# A nanobody against a fungal homeobox protein

The starting design was a 119-residue nanobody directed at a homeobox-domain-containing protein from Conidiobolus coronatus. All structures and binding outcomes described here were computed, and none came from an assay.

Target sequence: MNGRLRSRSQSKSFLPRRKRVTTKQLQVLNEQFKKNPFPSIEQRSKLSDILDISAKSIQIWFQNKRQTIRNNY

Starting nanobody: QVQLVESGGGLVQAGGSLRLSCTASGRTSSLDEVAWFRQAPGKEREFLATVAWSDGGKYYMDSVKGRFTISRDKGKNTVYLQMDSLKPEDTAVYYCTAMEEESDELAYWGQGTQVTVSS

The predicted pose of the binder on its target:
């Protein structure tokens, strides 16, 4: 995984890439995931306010996390 | 439309075991994940475990990991929750629930099955 800046030279899209979450934001997301990997719309909205991350990005983060961990990946 | 029916609940002494079943019917080909939740009296519903419908991948709450085992039999459209080393605090109504692929909503819920663990 390339952890450096996601420059345009590493992207096939002209549009800006999805912003990376900070270490603090990731810690909060992981803690919430351990409690409930299926957050409601209301729970995602609260996380959005707390983390200053869009509710859509939080939804996608949880979807991706569920996929990643189901088969020990 | 999918219907979920839980079974296998009952009364058991502490230290005992129960196996819950959740049978899905209807348009089950669109299911992505099946999960178990429980709700004890006066408490909020809590997530326990989930299994992916297609490949069997699993995830557990830490509080039940090692005691509970989720599994599925795709040919029977059934998900199981094997519960071992039961404690009185496991007393609750247990719910099976499911979501469809790429939906982020647990849209289907069973009626619940009561598990009572006596000391």

Residues are numbered sequentially along each chain, without an antibody numbering scheme. The binder's E33 (CDR1), F47 (framework), T50 (CDR2), M99 and L106 (CDR3) surrounded F38 on a target loop. Binder Y59 lay against target F33, P37 and I69, and binder A52 against target R70. Salt bridges joined E33 to target R66 and R70, and binder D104 to target R44 and R66.

Each candidate was compared with the parent sequence, the best design up to that point.

## CDR2 and the acidic side chains

G57R with Y59V, both in CDR2, made the binder less sticky in the prediction. G57 had only grazed target R70, while Y59 had covered target F33, P37 and I69. The candidate could not be placed reliably, but a smaller side chain on that patch and a positive charge near R70 were both plausible liabilities.

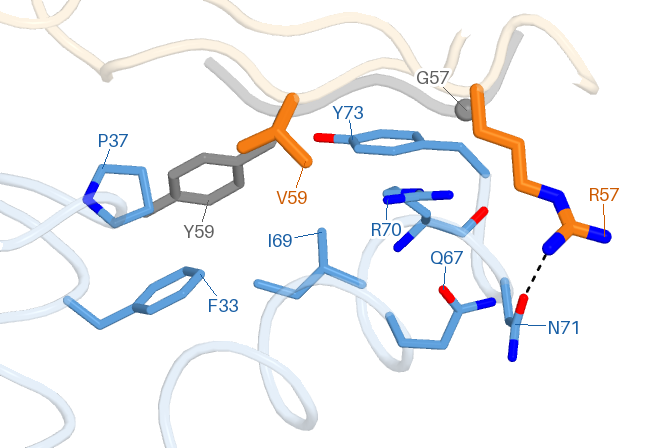
G57R and Y59V near target F33, P37, I69 and R70, with old side chains gray, new ones orange and target residues blue. Here and below, any dashes link polar atoms that lie close in one sampled model; the text follows the consensus of the predictions, so the two can differ.

The predicted affinity conferred by E33S and L106R trailed that of the parent sequence. No dependable binding geometry emerged. Serine could not form E33's salt bridges, and arginine put a charge where leucine had met target F38.

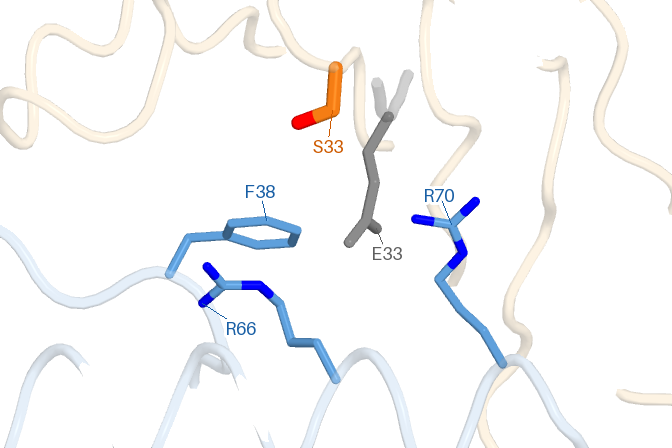
E33S beside target F38, R66 and R70.

The binder with A52G and D55F was a comparable hit in the model. Glycine loosened the contact with target R70, and position 55 had no persistent partner before or after. A new salt bridge from binder E105 to target R44 may have compensated. The starting design remained the parent sequence.

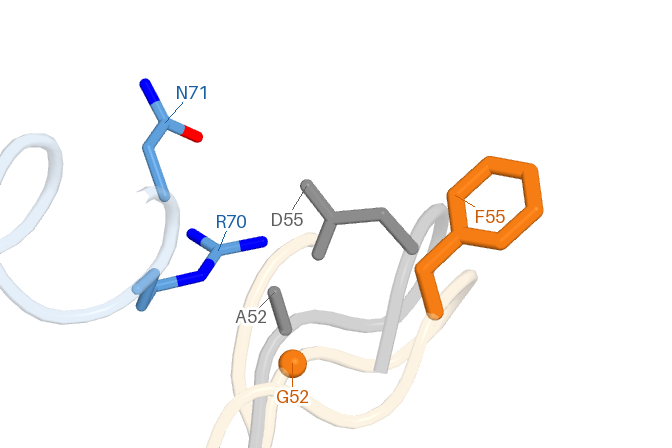
A52G and D55F near target R70 and N71.

The Y59R and D104E swaps seemed to hurt predicted binding. The pose became uncertain. Glutamate preserved the charge that had paired with target R44 and R66, so suspicion fell more on the arginine, which replaced a ring on a largely nonpolar patch.

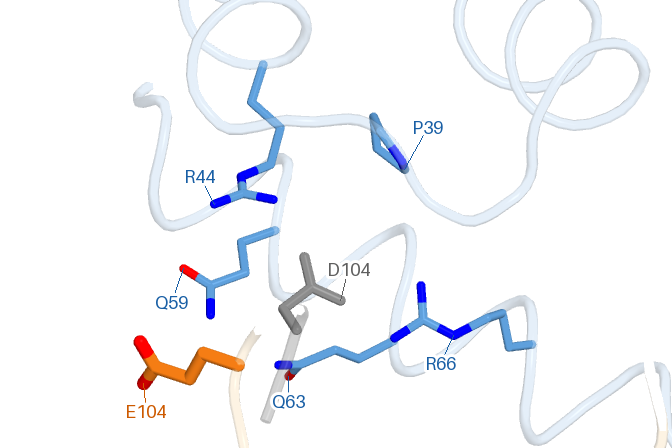
D104E near target R44, Q59, Q63 and R66, with the variant laid onto the earlier design's pose.

The G56L and Y59W variant was predicted to bind more tightly than the parent sequence. Tryptophan kept the tyrosine's partners and also reached target R70 and Y73, while position 56 still had no lasting contact. Hydrogen bonds formed from the backbones of binder F47 and G57 to target K35 and R70, respectively, although E33 lost its bridge to target R66. The broader ring probably helped, and both swaps entered the parent sequence.

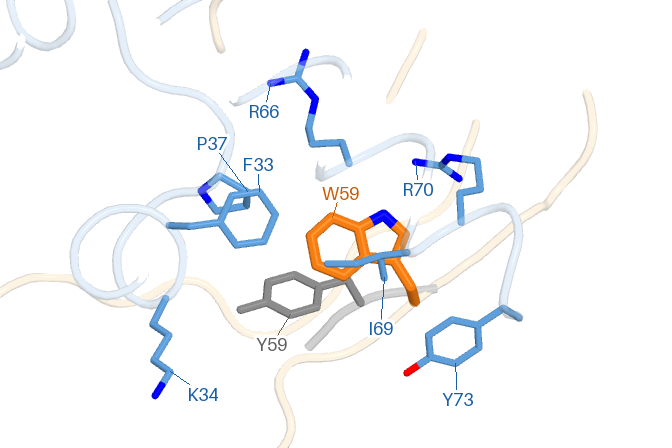
Y59W among target F33, P37, I69, R70 and Y73.

## Around target F38 and R70

With K58T and M99L, the binder was expected to rank far below the parent sequence. K58 had only brushed target R70 and Y73, whereas M99 had rested on target F38. Branched leucine may have fitted there less well than flexible methionine, but the model offered no trustworthy pose to check.

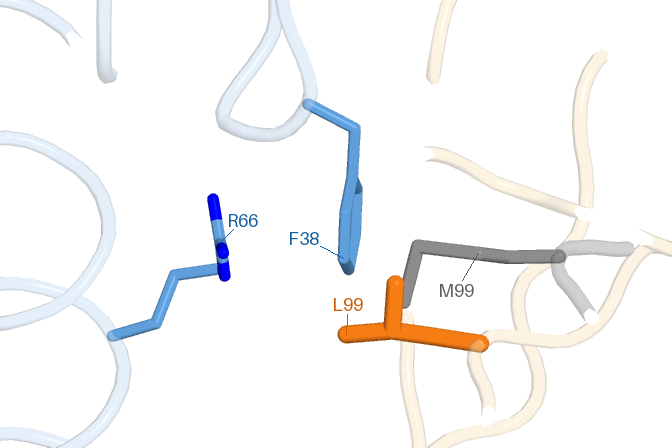
M99L near target F38 and R66.

E33S with A52T left the binder no more or less sticky in the calculation. Serine still touched target F38 and traded the salt bridge with target R70 for a hydrogen bond. Threonine leaned on R70, and binder D32 supplied a new bridge to it, though the F47 and G57 backbone bonds disappeared. The parent sequence stood, but E33's charge appeared replaceable, shifting suspicion for the earlier E33S candidate toward L106R.

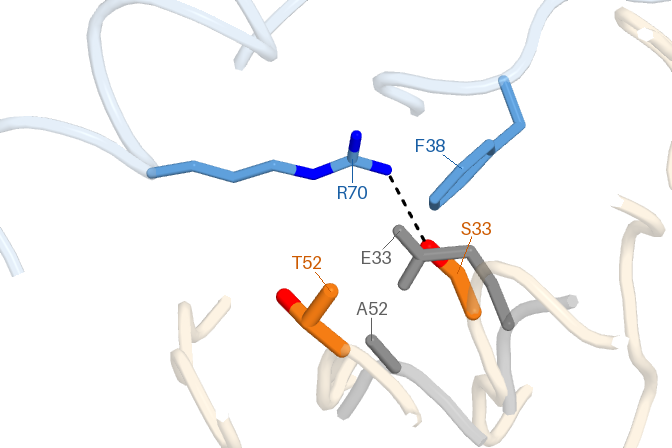
E33S and A52T beside target F38 and R70.

The computed affinity conferred by G57I and L106Y fell far short of the parent sequence's. The complex could not be modelled with confidence. Isoleucine may have strained the backbone that bonded to target R70, or tyrosine may have crowded target F38.

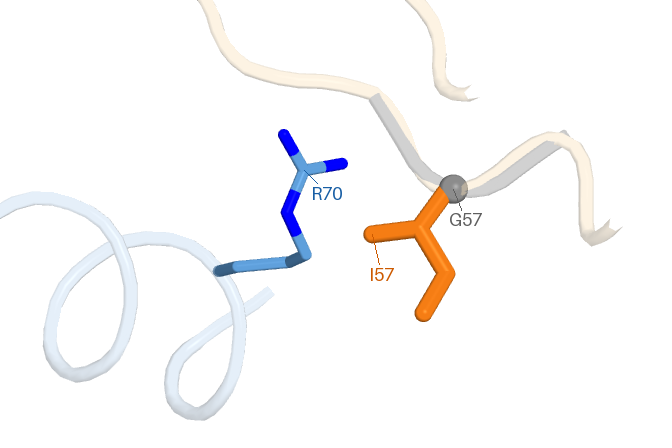
G57I near target R70, with the variant laid onto the earlier design's pose.

The binder with K58Y and L106I was a weaker predicted hit. Its placement was unresolved. Isoleucine kept leucine's size but branched nearer the backbone, perhaps spoiling the fit to target F38, though the new ring at lightly engaged position 58 could also have been responsible.

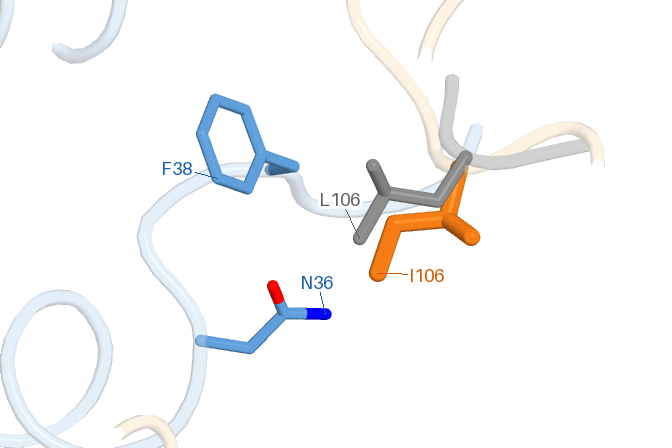
L106I near target N36 and F38.

The D104A and L106Y swaps, both in CDR3, seemed to hurt modelled binding severely. No reliable pose was found. Alanine could not reproduce D104's hydrogen bonds to target Q59 and Q63 or its bridge to R66, and tyrosine again added bulk at the position facing F38.

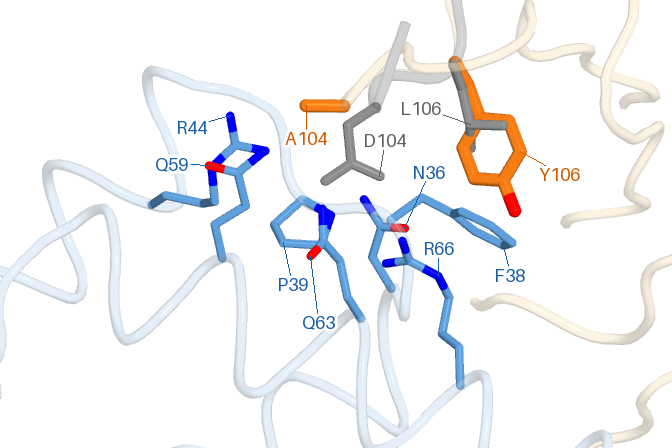
D104A and L106Y near target F38, Q59, Q63 and R66, with the variant laid onto the earlier design's pose.

The E33I and L106V variant was predicted to bind far less tightly than the parent sequence. Both original residues had touched target F38, and where the candidate sat was unclear. Isoleucine, unlike serine, offered target R70 no polar side chain, and valine had less reach than leucine.

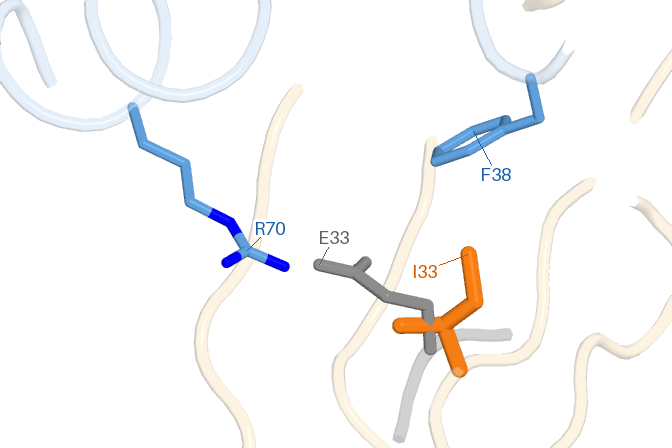
E33I near target F38 and R70.

With T50W and W59D, the binder was expected to rank far above the parent sequence. Threonine had touched only target F38, but W50 spanned F38, R66, I69 and R70, while D59 retained just I69 of its predecessor's partners. Binder D32 and E33 gained bridges to target R70 and R66, respectively, and binder A35 met F38. F47 left F38, and the F47 and G57 backbone bonds were lost.

Tryptophan suits such a site because its ring can cover nonpolar groups and stack against arginines. It probably took over as the anchor, with aspartate complementing the nearby positive charge, although neither swap was tested alone. This candidate became the parent sequence.

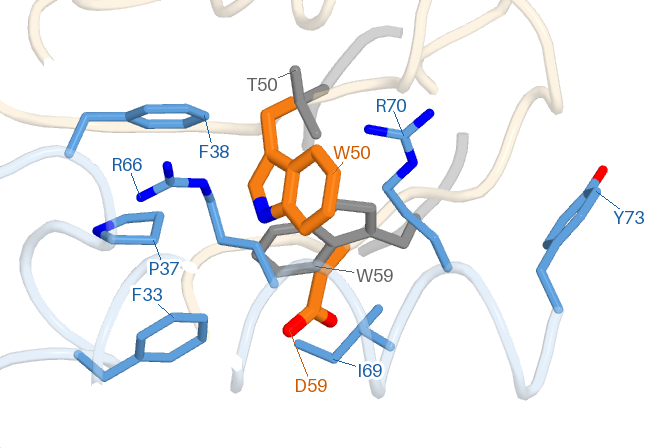
T50W and W59D among target F33, P37, F38, R66, I69, R70 and Y73.

## The interface edges, from CDR2 to target R44

D55S with D104L made the binder far less sticky in the prediction. In the parent sequence, D55 bridged to target R70, and D104 held target R44 through both a salt bridge and a backbone hydrogen bond. All these links vanished, although leucine still touched target Q59. Removing acids from both sides of a basic surface probably explained the loss.

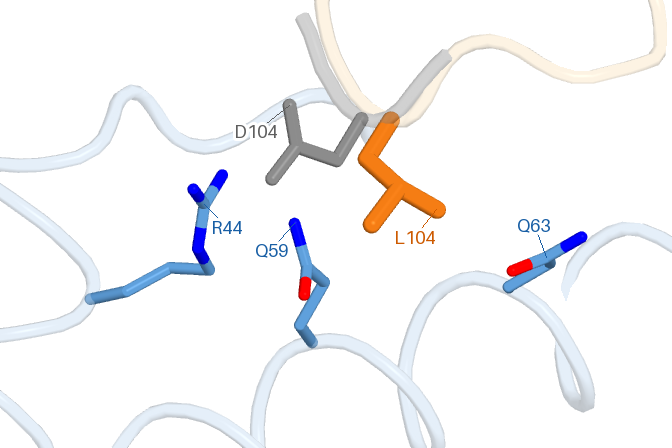
D104L near target R44, Q59 and Q63.

The predicted affinity conferred by A35V and D59S lagged behind that of the parent sequence. Valine touched target F38 as alanine had, whereas serine lost the contact with target I69. That loss, the missing charge or crowding by valine could have been responsible.

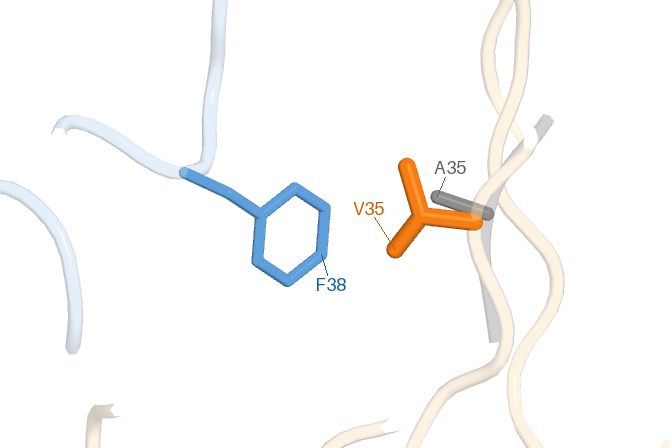
A35V beside target F38.

The binder with S54N and D55G was a comparable hit by computation, and the parent sequence was kept. Position 54 skimmed target R70 either way. Glycine gave up the bridge to R70 and only grazed target Y73, while binder F47 returned to target F38. The D55 bridge therefore looked dispensable.

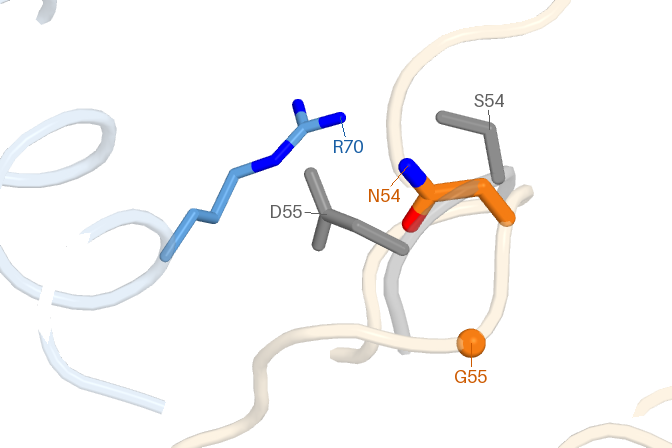
S54N and D55G near target R70, with the old binder laid onto the new pose.

The M99Q and D104E swaps seemed to do little to predicted binding and were not retained. Glutamine met target F38 only lightly, suggesting that close packing from position 99 was optional in this background. Glutamate preserved aspartate's links to target R44 and Q59.

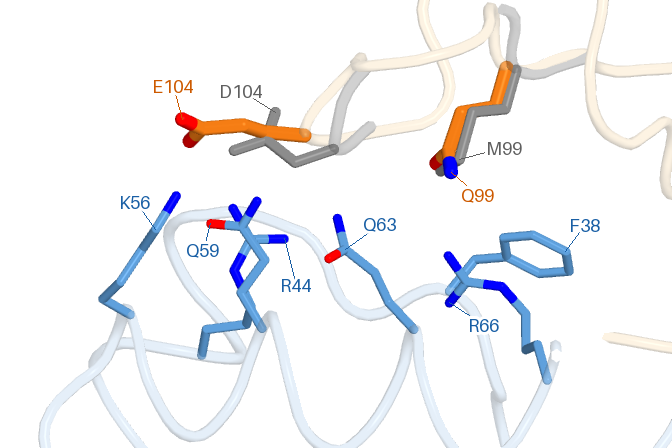
M99Q and D104E near target F38, R44, Q59 and R66.

The E105D and L106P variant was predicted to bind far less tightly than the parent sequence. D105 kept glutamate's contact with target I41, added a hydrogen bond to its backbone and took over the bridge to target R44 from D104. Proline, however, scarcely reached target F38. The lost packing and a constrained CDR3 backbone probably outweighed the polar gains.

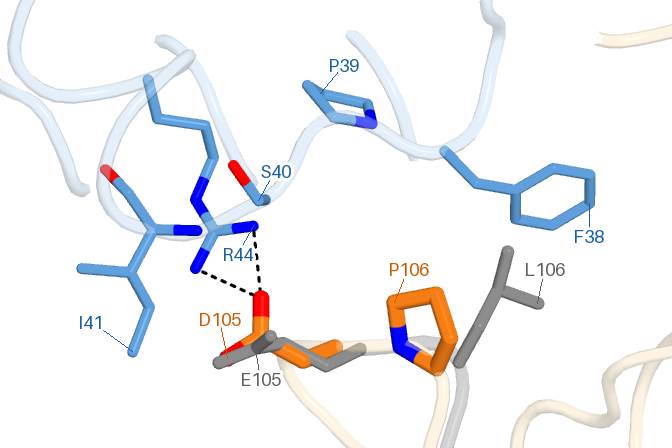
E105D and L106P near target F38, I41 and R44.

With D55S and D104V, the binder was expected to rank below the parent sequence. The bridges to target R70 and R44 were lost, but valine kept the backbone bond to R44 and the contact with target Q59. That bond may explain why the setback was smaller than with D104L, which had also accompanied D55S.

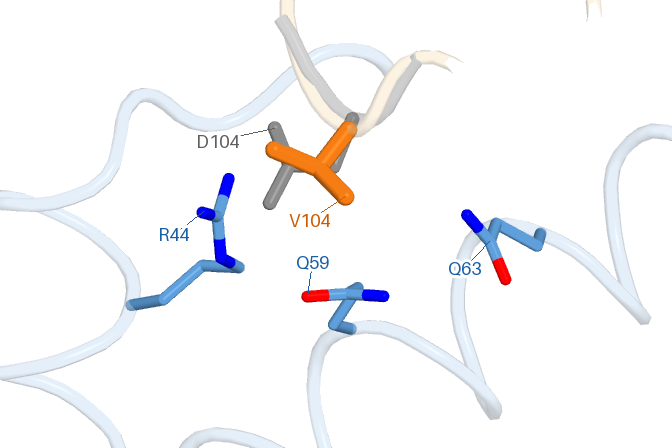
D104V near target R44, Q59 and Q63.

## What the target wants

The best design carried T50W, G56L and Y59D relative to the start. It was predicted to bind far better, with a confidently modelled interface.

Final nanobody: QVQLVESGGGLVQAGGSLRLSCTASGRTSSLDEVAWFRQAPGKEREFLAWVAWSDLGKDYMDSVKGRFTISRDKGKNTVYLQMDSLKPEDTAVYYCTAMEEESDELAYWGQGTQVTVSS

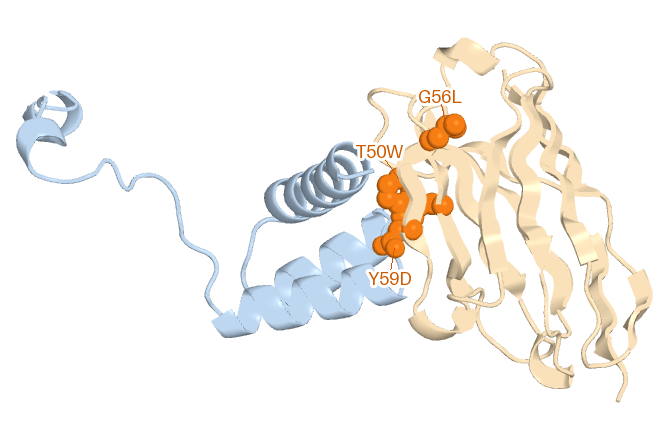
The whole final complex, with the target pale blue, the binder pale orange and side chains that differ from the start as orange spheres.

The predictions favored a large aromatic residue in CDR2, best supplied by W50 across target F38, R66, I69 and R70. While position 50 was threonine, the best design had tryptophan at 59, but alongside W50, aspartate served well there. Binder E33, A35, M99 and L106 completed the enclosure of F38, with F47 against target K35 to P37, and L56 and K58 against target Y73.

The target's arginines favored acidic partners. Aspartate or glutamate at binder 104 suited R44, and D32, E33 and D55 addressed R66 and R70 with some redundancy, since E33 or D55 could be lost in certain pairings.

The predictions argued against nonpolar residues at 104, added arginines, large side chains at 57 and any replacement of L106. Every candidate with such a swap fared worse, although each also carried a second swap, so these cautions remain inferences.